The target is a bacterial NifQ family protein.

Target sequence: MPGPVFSELLRSSRFPDDRRTIAFAGAIARALEAKRVPVVRGLSEERFQRLLRTCFPGVHLQNGTAGVPSGIDEFDDLLALLREHAATRDEANDWLAHCIASAAMGEMHLWQDMGLPGRALLSDLFFNYFPTLAAGNTGDMKWKKYLYRELCERAGIRVCRSPRCDDCPDRARCFGPEEAVADAA

Starting minibinder sequence: MEAYRELFAKMVISDLVKIKDALRKRLKELIKRGDNSESYKFLREIYKILIEELKKRVEKYQKKGDFGN

Backbone model:
Amino acid sequence: MPGPVFSELLRSSRFPDDRRTIAFAGAIARALEAKRVPVVRGLSEERFQRLLRTCFPGVHLQNGTAGVPSGIDEFDDLLALLREHAATRDEANDWLAHCIASAAMGEMHLWQDMGLPGRALLSDLFFNYFPTLAAGNTGDMKWKKYLYRELCERAGIRVCRSPRCDDCPDRARCFGPEEAVADAA
Amino acid sequence: MEAYRELFAKMVISDLVKIKDALRKRLKELIKRGDNSESYKFLREIYKILIEELKKRVEKYQKKGDFGN
């Protein structure tokens, strides 16, 4: 059942029936439970405070500061993917993208790390707010697995998983058109 | 070339793909003209480095997708 922080956030919310507001409450509550800093990775303190003032007036929390990561990790790639497929360009959809990318760094199912009551609400969020991305999940894959698959597909690069690539009869297929351009030189 | 390796390591896949598509288009044009200049060879080496970075990302993310949720 929903935890006390989640319930308090929803009780304080301006839009308690809005799916994105529920997602923000879930993600924030889960991050606080996990003692995560920042609460929503990638948001500046100013942008996090704007989320709170908009959705949870009267709630007093700090996002906190994190050390600057050395280089790019999967958070940055996932955030960029989500932003590319956002249904709208408003700030609330960008807050949602940050919450999803932050939760994806966790070890549990994505809906659990989003602090949501179940997968159904997470699917609803994807179909309503990232519809072009969600439409590609035709096999109804677990969402985190699907997101990583989409990052790999986005790269447009085939990588052979065979430990015996030298013996593979399909070697030419493993090195797609991009390799062919480089080799044609 | 190490500078390009460092640059690409700091870029997201979506931006790397944009550069890949631009380089691929330019290299195809140069190949079509029969251009074998030092500029062509330079762009070809940058393209190889870019493909190496994308392969590293794909290998990493395939593993995370196979064991993650």
């Amino acid at each position: 059942m929903p935890g006390p922080v989640f319930s308090e956030l929803l009780r304080s919310s301006r839009f308690p029936d809005d799916r994105r507001t529920i997602a923000f409450a879930g993600a924030i509550a889960r991050a606080l439970e996990a003692k995560r800093v920042p609460v929503v990775r990638g948001l500046s303190e100013e942008r996090f405070q704007r989320l709170l003032r908009t959705c949870f007036p009267g709630v007093h929390l700090q996002n906190g500061t994190a050390g600057v990561p050395s280089g790019i990790d999967e958070f940055d790639d996932l955030l960029a993917l989500l932003r590319e497929h956002a249904a709208t360009r408003d700030e609330a959809n960008d807050w949602l993208a940050h919450c999803i990318a932050s939760a994806a760094m966790g070890e549990m199912h994505l809906w659990q790390d989003m602090g949501l009551p179940g997968r159904a609400l997470l699917s609803d969020l994807f179909f309503n707010y990232f519809p072009t991305l969600a439409a590609g999940n035709t096999g109804d894959m677990k969402w985190k697995k699907y997101l990583y698959r989409e990052l790999c597909e986005r790269a447009g690069i085939r990588v052979c998983r065979s430990p015996r690539c030298d013996d593979c009869p399909d070697r030419a297929r493993c090195f797609g058109p991009e390799e062919a351009v480089a080799d044609a030189a | 070339m190490e500078a390009y390796r460092e640059l690409f390591a700091k870029m997201v896949i979506s931006d790397l793909v944009k550069i890949k598509d631009a380089l691929r288009k330019r290299l195809k044009e140069l190949i079509k003209r029969g251009d074998n200049s030092e500029s062509y060879k330079f762009l070809r080496e940058i393209y190889k480095i870019l493909i190496e970075e994308l392969k590293k990302r794909v290998e990493k993310y395939q593993k995370k997708g196979d064991f993650g949720n």

Every structure and binding outcome here comes from a computed prediction, and none from measurement.

The first candidate carries K64R, in helix 3 of the binder, and is predicted to bind about as tightly as its parent, the starting design. Lys64 forms a salt bridge with target Glu74 and rests against target Tyr148. Arginine keeps both and adds a hydrogen bond to the backbone of target Met105, while binder Asn69 loses touch with target His109. The changes may simply offset each other, and the replacement is not kept.

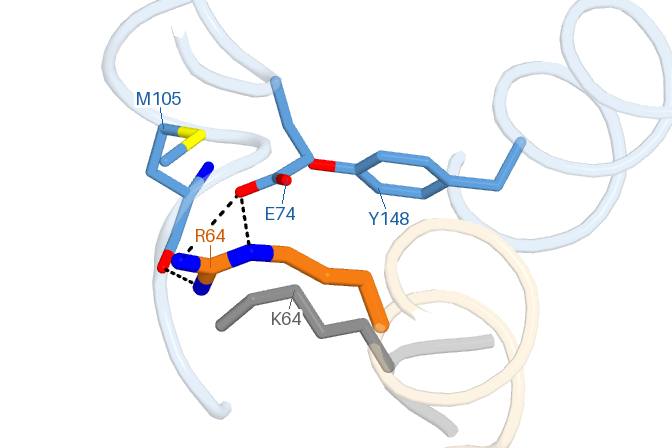
K64R near target Glu74, Met105 and Tyr148, with the old side chain in gray, the new one in orange and the target's residues in blue. Dashes in these pictures mark polar contacts in a single prediction; the text goes by what most predictions agree on, which may be fewer bonds.

K55G, earlier in the same helix, brings a large predicted loss. Lys55 lies against target Ile157 and pairs with target Glu179, whereas glycine only grazes target Ile157 and Phe175. Binder Tyr47 also lets go of target Glu178, and binder Arg24 switches its salt bridge from that glutamate to Glu179. Removing the side chain probably costs both packing and charge pairing, and glycine may loosen the helix too.

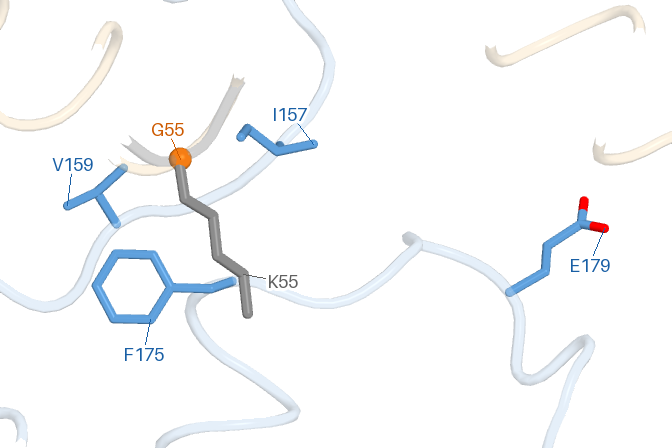
K55G with target Ile157, Val159, Phe175 and Glu179.

With R57Q, also in helix 3, the binder is predicted to bind much more weakly. In the parent, Arg57 makes a salt bridge with target Asp77. Glutamine can donate hydrogen bonds, but it is shorter and uncharged, so loss of the ion pair is a likely cause. This candidate cannot be placed reliably on the target, leaving its own contacts unknown.

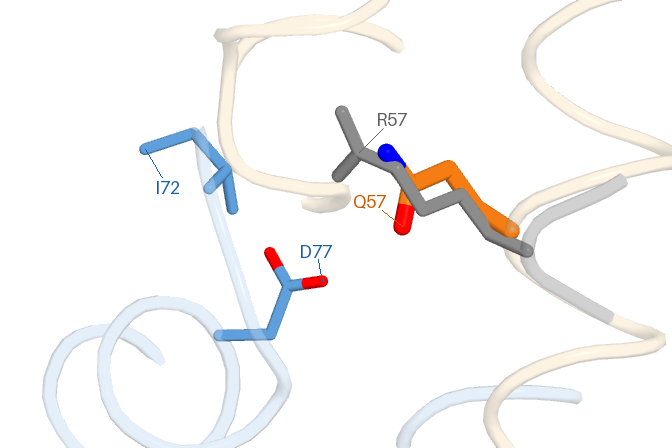
R57Q laid onto the parent's pose, beside target Ile72 and Asp77.

The next candidate, K55E, is predicted to destabilize the complex. Glutamate still touches target Ile157 but cannot pair with target Glu179, which carries the same charge. Binder Arg24 and Tyr47 lose their links to target Glu178, although binder Lys20 picks up contact with Ile157. The loss is smaller than with glycine, which suggests that having a side chain here is worth something even when its charge is unfavorable. Lys55 stays.

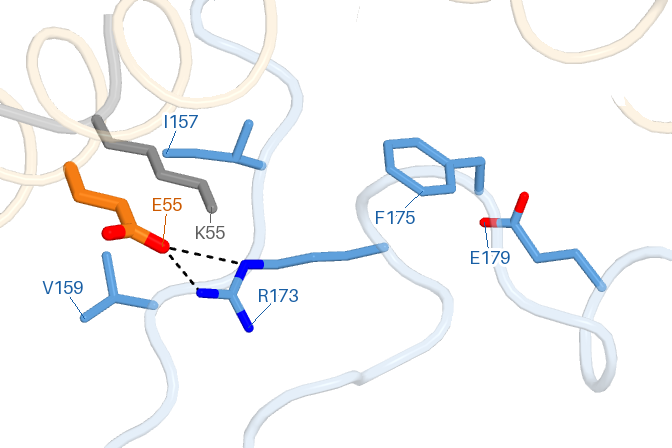
K55E among target Ile157, Val159, Arg173, Phe175 and Glu179.

R57S puts serine at binder position 57, and the modelled interface deteriorates sharply. No trustworthy bound arrangement emerges. Serine has neither the reach nor the charge that arginine brings to target Asp77, so the explanation offered for glutamine plausibly applies here as well.

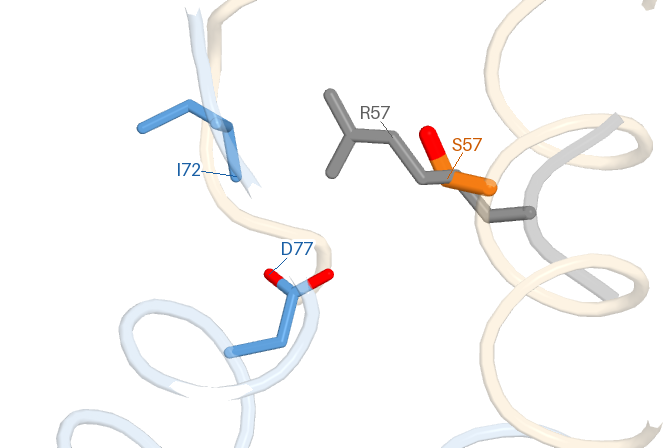
R57S superimposed on the parent's pose, with target Ile72 and Asp77.

For Q62G, further along helix 3, the result is a large predicted loss. Gln62 leans on target Arg161, the residue with which binder Asp66 forms a salt bridge. The glycine candidate's position on the target is too uncertain to read contacts from. Either the missing side chain or a more flexible helix could be responsible, and this replacement cannot separate the two.

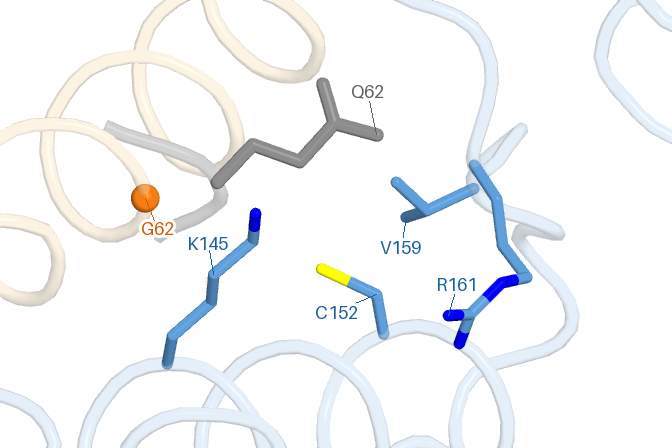
Q62G with target Lys145, Cys152, Val159 and Arg161.

Leucine at binder position 57, R57L, is predicted to destabilize the complex severely. Again there is no dependable model of the bound state. Leucine is a good helix former, so poor helix propensity is an unlikely common cause for the losses at this site. What glutamine, serine and leucine all lack is a positive charge to offer target Asp77, and the parent keeps its arginine.

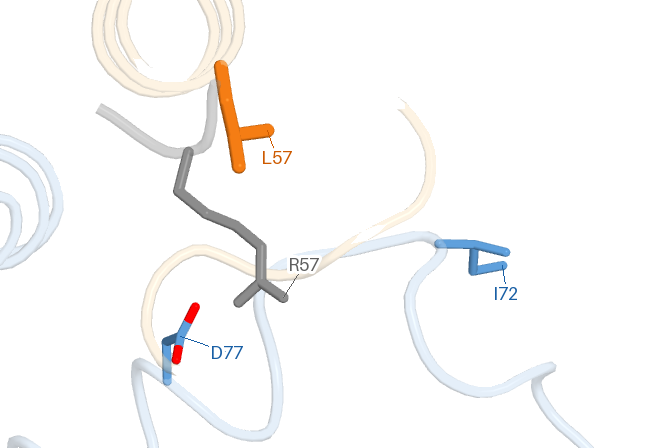
R57L next to target Ile72 and Asp77.

The candidate with Y61R, one helical turn further on, is predicted to bind far more weakly. Tyr61 nestles among target Glu74, Asp77, Tyr148 and Leu151 and hydrogen bonds to Asp77. Arginine might seem suited to the acidic residues, but the prediction settles on no convincing placement. A flexible, charged chain is probably a poor substitute for a ring against the nonpolar side of this site.

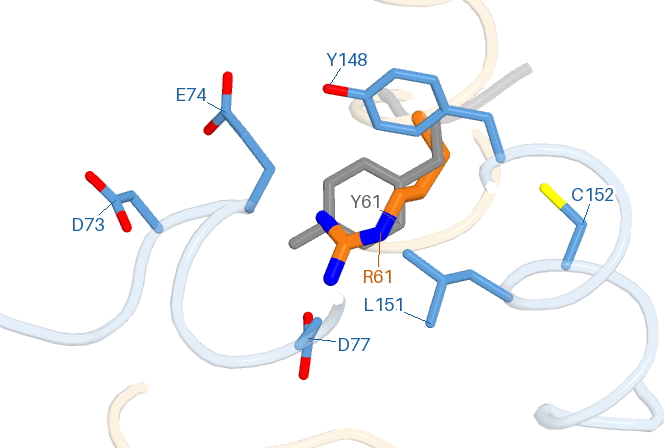
Y61R laid onto the parent's pose, among target Glu74, Asp77, Tyr148 and Leu151.

Y61H also gives a large predicted loss, with no reliable binding geometry. Histidine retains an aromatic ring, but a smaller and more polar one. It may be unable to reach target Asp77 as the tyrosine hydroxyl does while also covering target Tyr148 and Leu151.

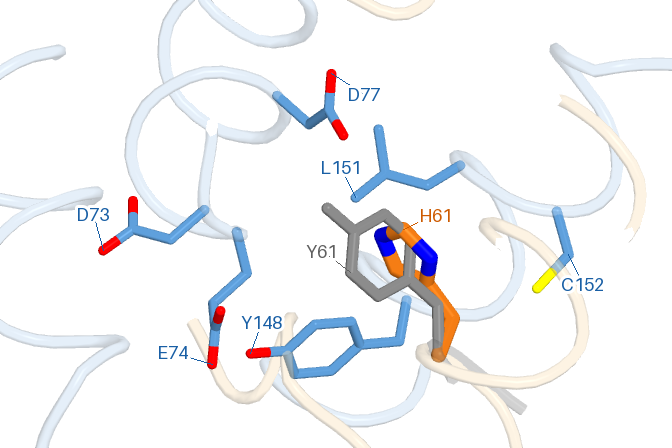
Y61H superimposed on the parent's pose, with target Glu74, Asp77, Tyr148 and Leu151.

With Y61L the modelled interface deteriorates, though less than with arginine or histidine. Leucine holds on to target Tyr148 and Leu151 and adds target Cys152. It gives up target Glu74 and Asp77, including the hydrogen bond, and binder Gln62 comes away from target Arg161. Together, these replacements suggest that hydrophobic packing is the basic need at position 61 and that tyrosine's polar tip adds to it. Tyr61 is retained.

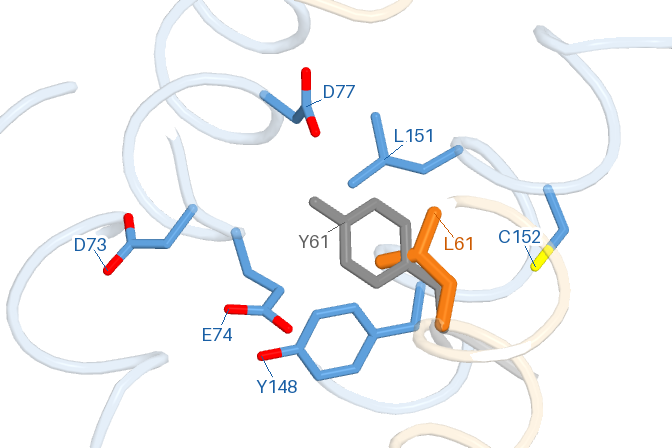
Y61L surrounded by target Glu74, Asp77, Tyr148, Leu151 and Cys152.

G65F, near the end of helix 3, is predicted to stabilize the complex. Gly65 only skims target Lys145 and Tyr148. Phenylalanine settles against target Met141, Lys145 and Arg149, and its backbone hydrogen bonds to Lys145. Methionine and the long carbon stems of lysine and arginine can make a good bed for an aromatic ring, and replacing glycine may also steady the helix. That apparently outweighs the contacts lost between binder Tyr47 and target Glu178 and between binder Ile51 and target Ile157. This candidate becomes the parent.

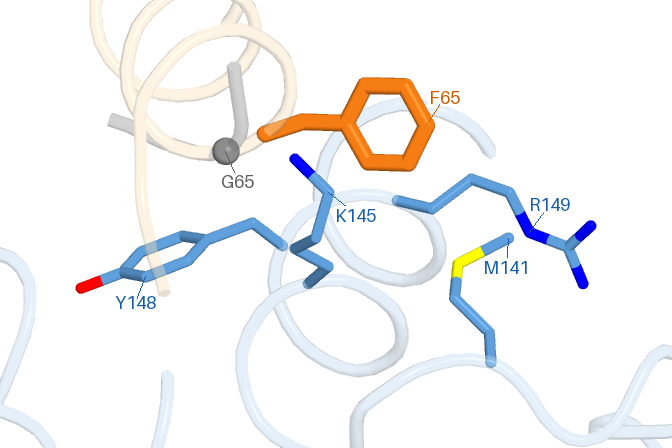
G65F with target Met141, Lys145, Tyr148 and Arg149.

K64R, now made alongside Phe65, is predicted to bind more weakly than the new parent. As before, arginine preserves the contacts with target Glu74 and Tyr148 and reaches the backbone of target Met105. Elsewhere, binder Tyr61 gains target Cys152, the backbone of binder Asp66 hydrogen bonds to target Arg173, and binder Val12 loses target Asp77. These contacts do not explain the loss, but the result shows that a replacement neutral in one parent can be costly in another. Lys64 stays.

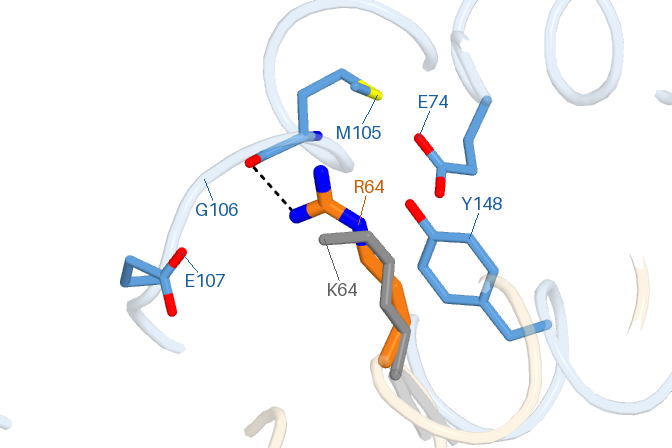
K64R with the parent laid onto the new pose, near target Glu74, Met105 and Tyr148.

N69V, at the binder's C-terminus, leaves predicted binding essentially unchanged. Asn69 hydrogen bonds to the backbone of target Glu107 and touches target His109. Valine cannot make that side-chain bond and instead lies against target Met108 and His109. Trading a polar contact for packing on this target loop seems to come out even, so the replacement is not carried forward.

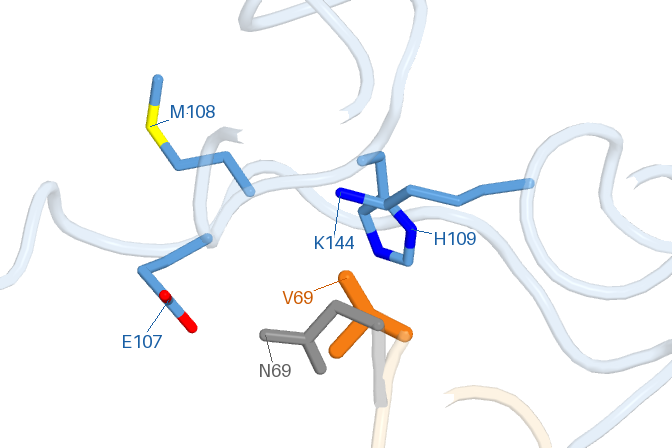
N69V with the parent laid onto the new pose, beside target Glu107, Met108, His109 and Lys144.

In the loop before binder helix 2, V12L yields neither a predicted gain nor a loss. Val12 contacts target Asp76, Asp77 and Ala80, and leucine keeps only Asp76 and Ala80. The larger side chain finds no new partner, suggesting that extra bulk has little to fill here. The parent is unchanged.

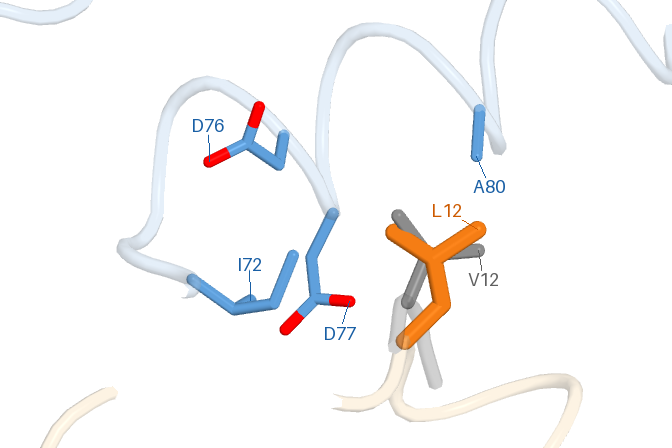
V12L near target Ile72, Asp76, Asp77 and Ala80.

With V17Y, in binder helix 2, the modelled interface holds about level. Val17 sits at the fringe of target Arg154 and Ala155 in this parent. Tyrosine meets both more fully and hydrogen bonds to the backbone of target Leu151. The contacts alone do not show why this brings no benefit, though an exposed hydrogen bond often does little more than replace one with water. Valine is kept.

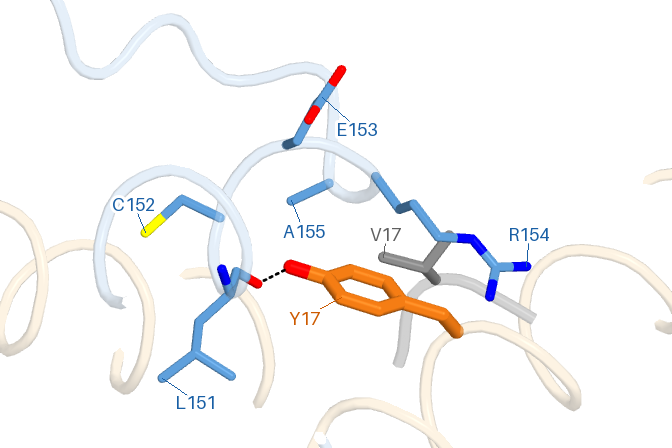
V17Y alongside target Leu151, Arg154 and Ala155.

Y40F, early in binder helix 3, is predicted to bind more tightly. Tyr40 touches Ala185, the last residue of the target chain, and hydrogen bonds to its backbone. Phenylalanine lacks the hydroxyl and makes no lasting contact with the target. Meanwhile binder Tyr47 gains packing against target Val181, and binder Ile51 regains target Ile157. The benefit may therefore be indirect, with release of the target's terminus letting the helix seat better. The replacement is kept.

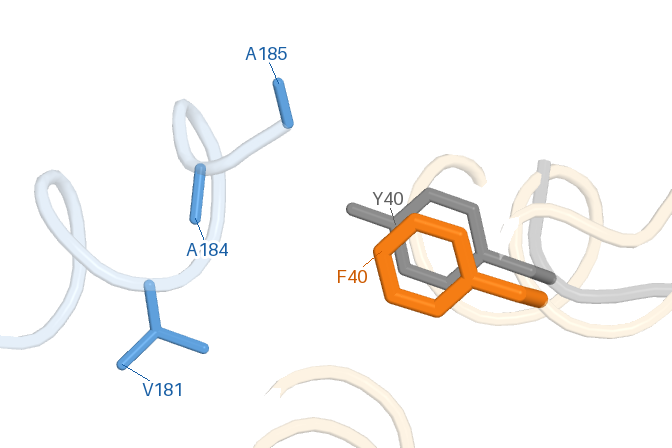
Y40F with target Val181, Ala184 and Ala185.

The best design overall combines G65F and Y40F. Its interface is modelled with confidence, and it is predicted to bind more tightly than the starting design.

Final sequence: MEAYRELFAKMVISDLVKIKDALRKRLKELIKRGDNSESFKFLREIYKILIEELKKRVEKYQKKFDFGN

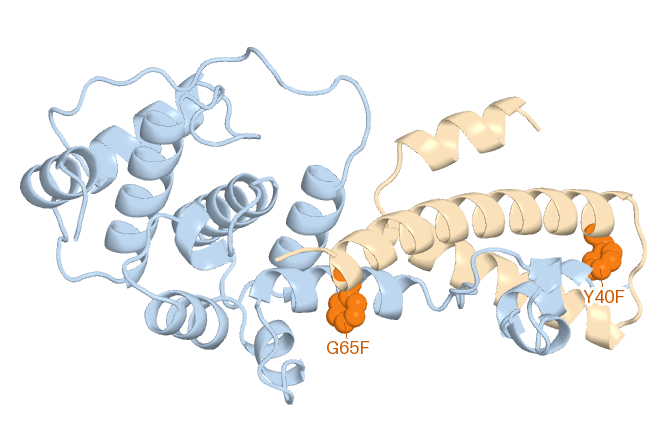
The whole final complex, with the target in pale blue, the binder in pale orange and the side chains introduced by Y40F and G65F as orange spheres.

Against this target, the predictions favor a binder whose helix 3 combines positive charges with aromatic packing. Position 57 does best as arginine, paired with target Asp77, and position 61 as tyrosine, which bonds to the same aspartate while covering target Tyr148 and Leu151. Phenylalanine at 65 extends the interface over target Met141, Lys145 and Arg149. Binder Gln62 is worth keeping against target Arg161, as is Lys64 against target Glu74. Lysine is also preferred at 55, although in the final model it touches target Ile157 without its earlier salt bridge. At 40, phenylalanine is favored over tyrosine despite having no steady partner.

Binder Ile13 at target Asp77, Lys20 and Arg24 at target Glu178, and the nonpolar Ile51, Leu54 and Val58 around target Ile157 and Val159 also support the modelled interface, though no replacement tests them.

The predictions argue against glycine at binder positions 55 and 62, a negative charge at 55, a neutral residue at 57, arginine, histidine or leucine at 61, and arginine at 64 once Phe65 is present. The larger side chains tried at 12 and 17, and valine at 69, offer no expected advantage.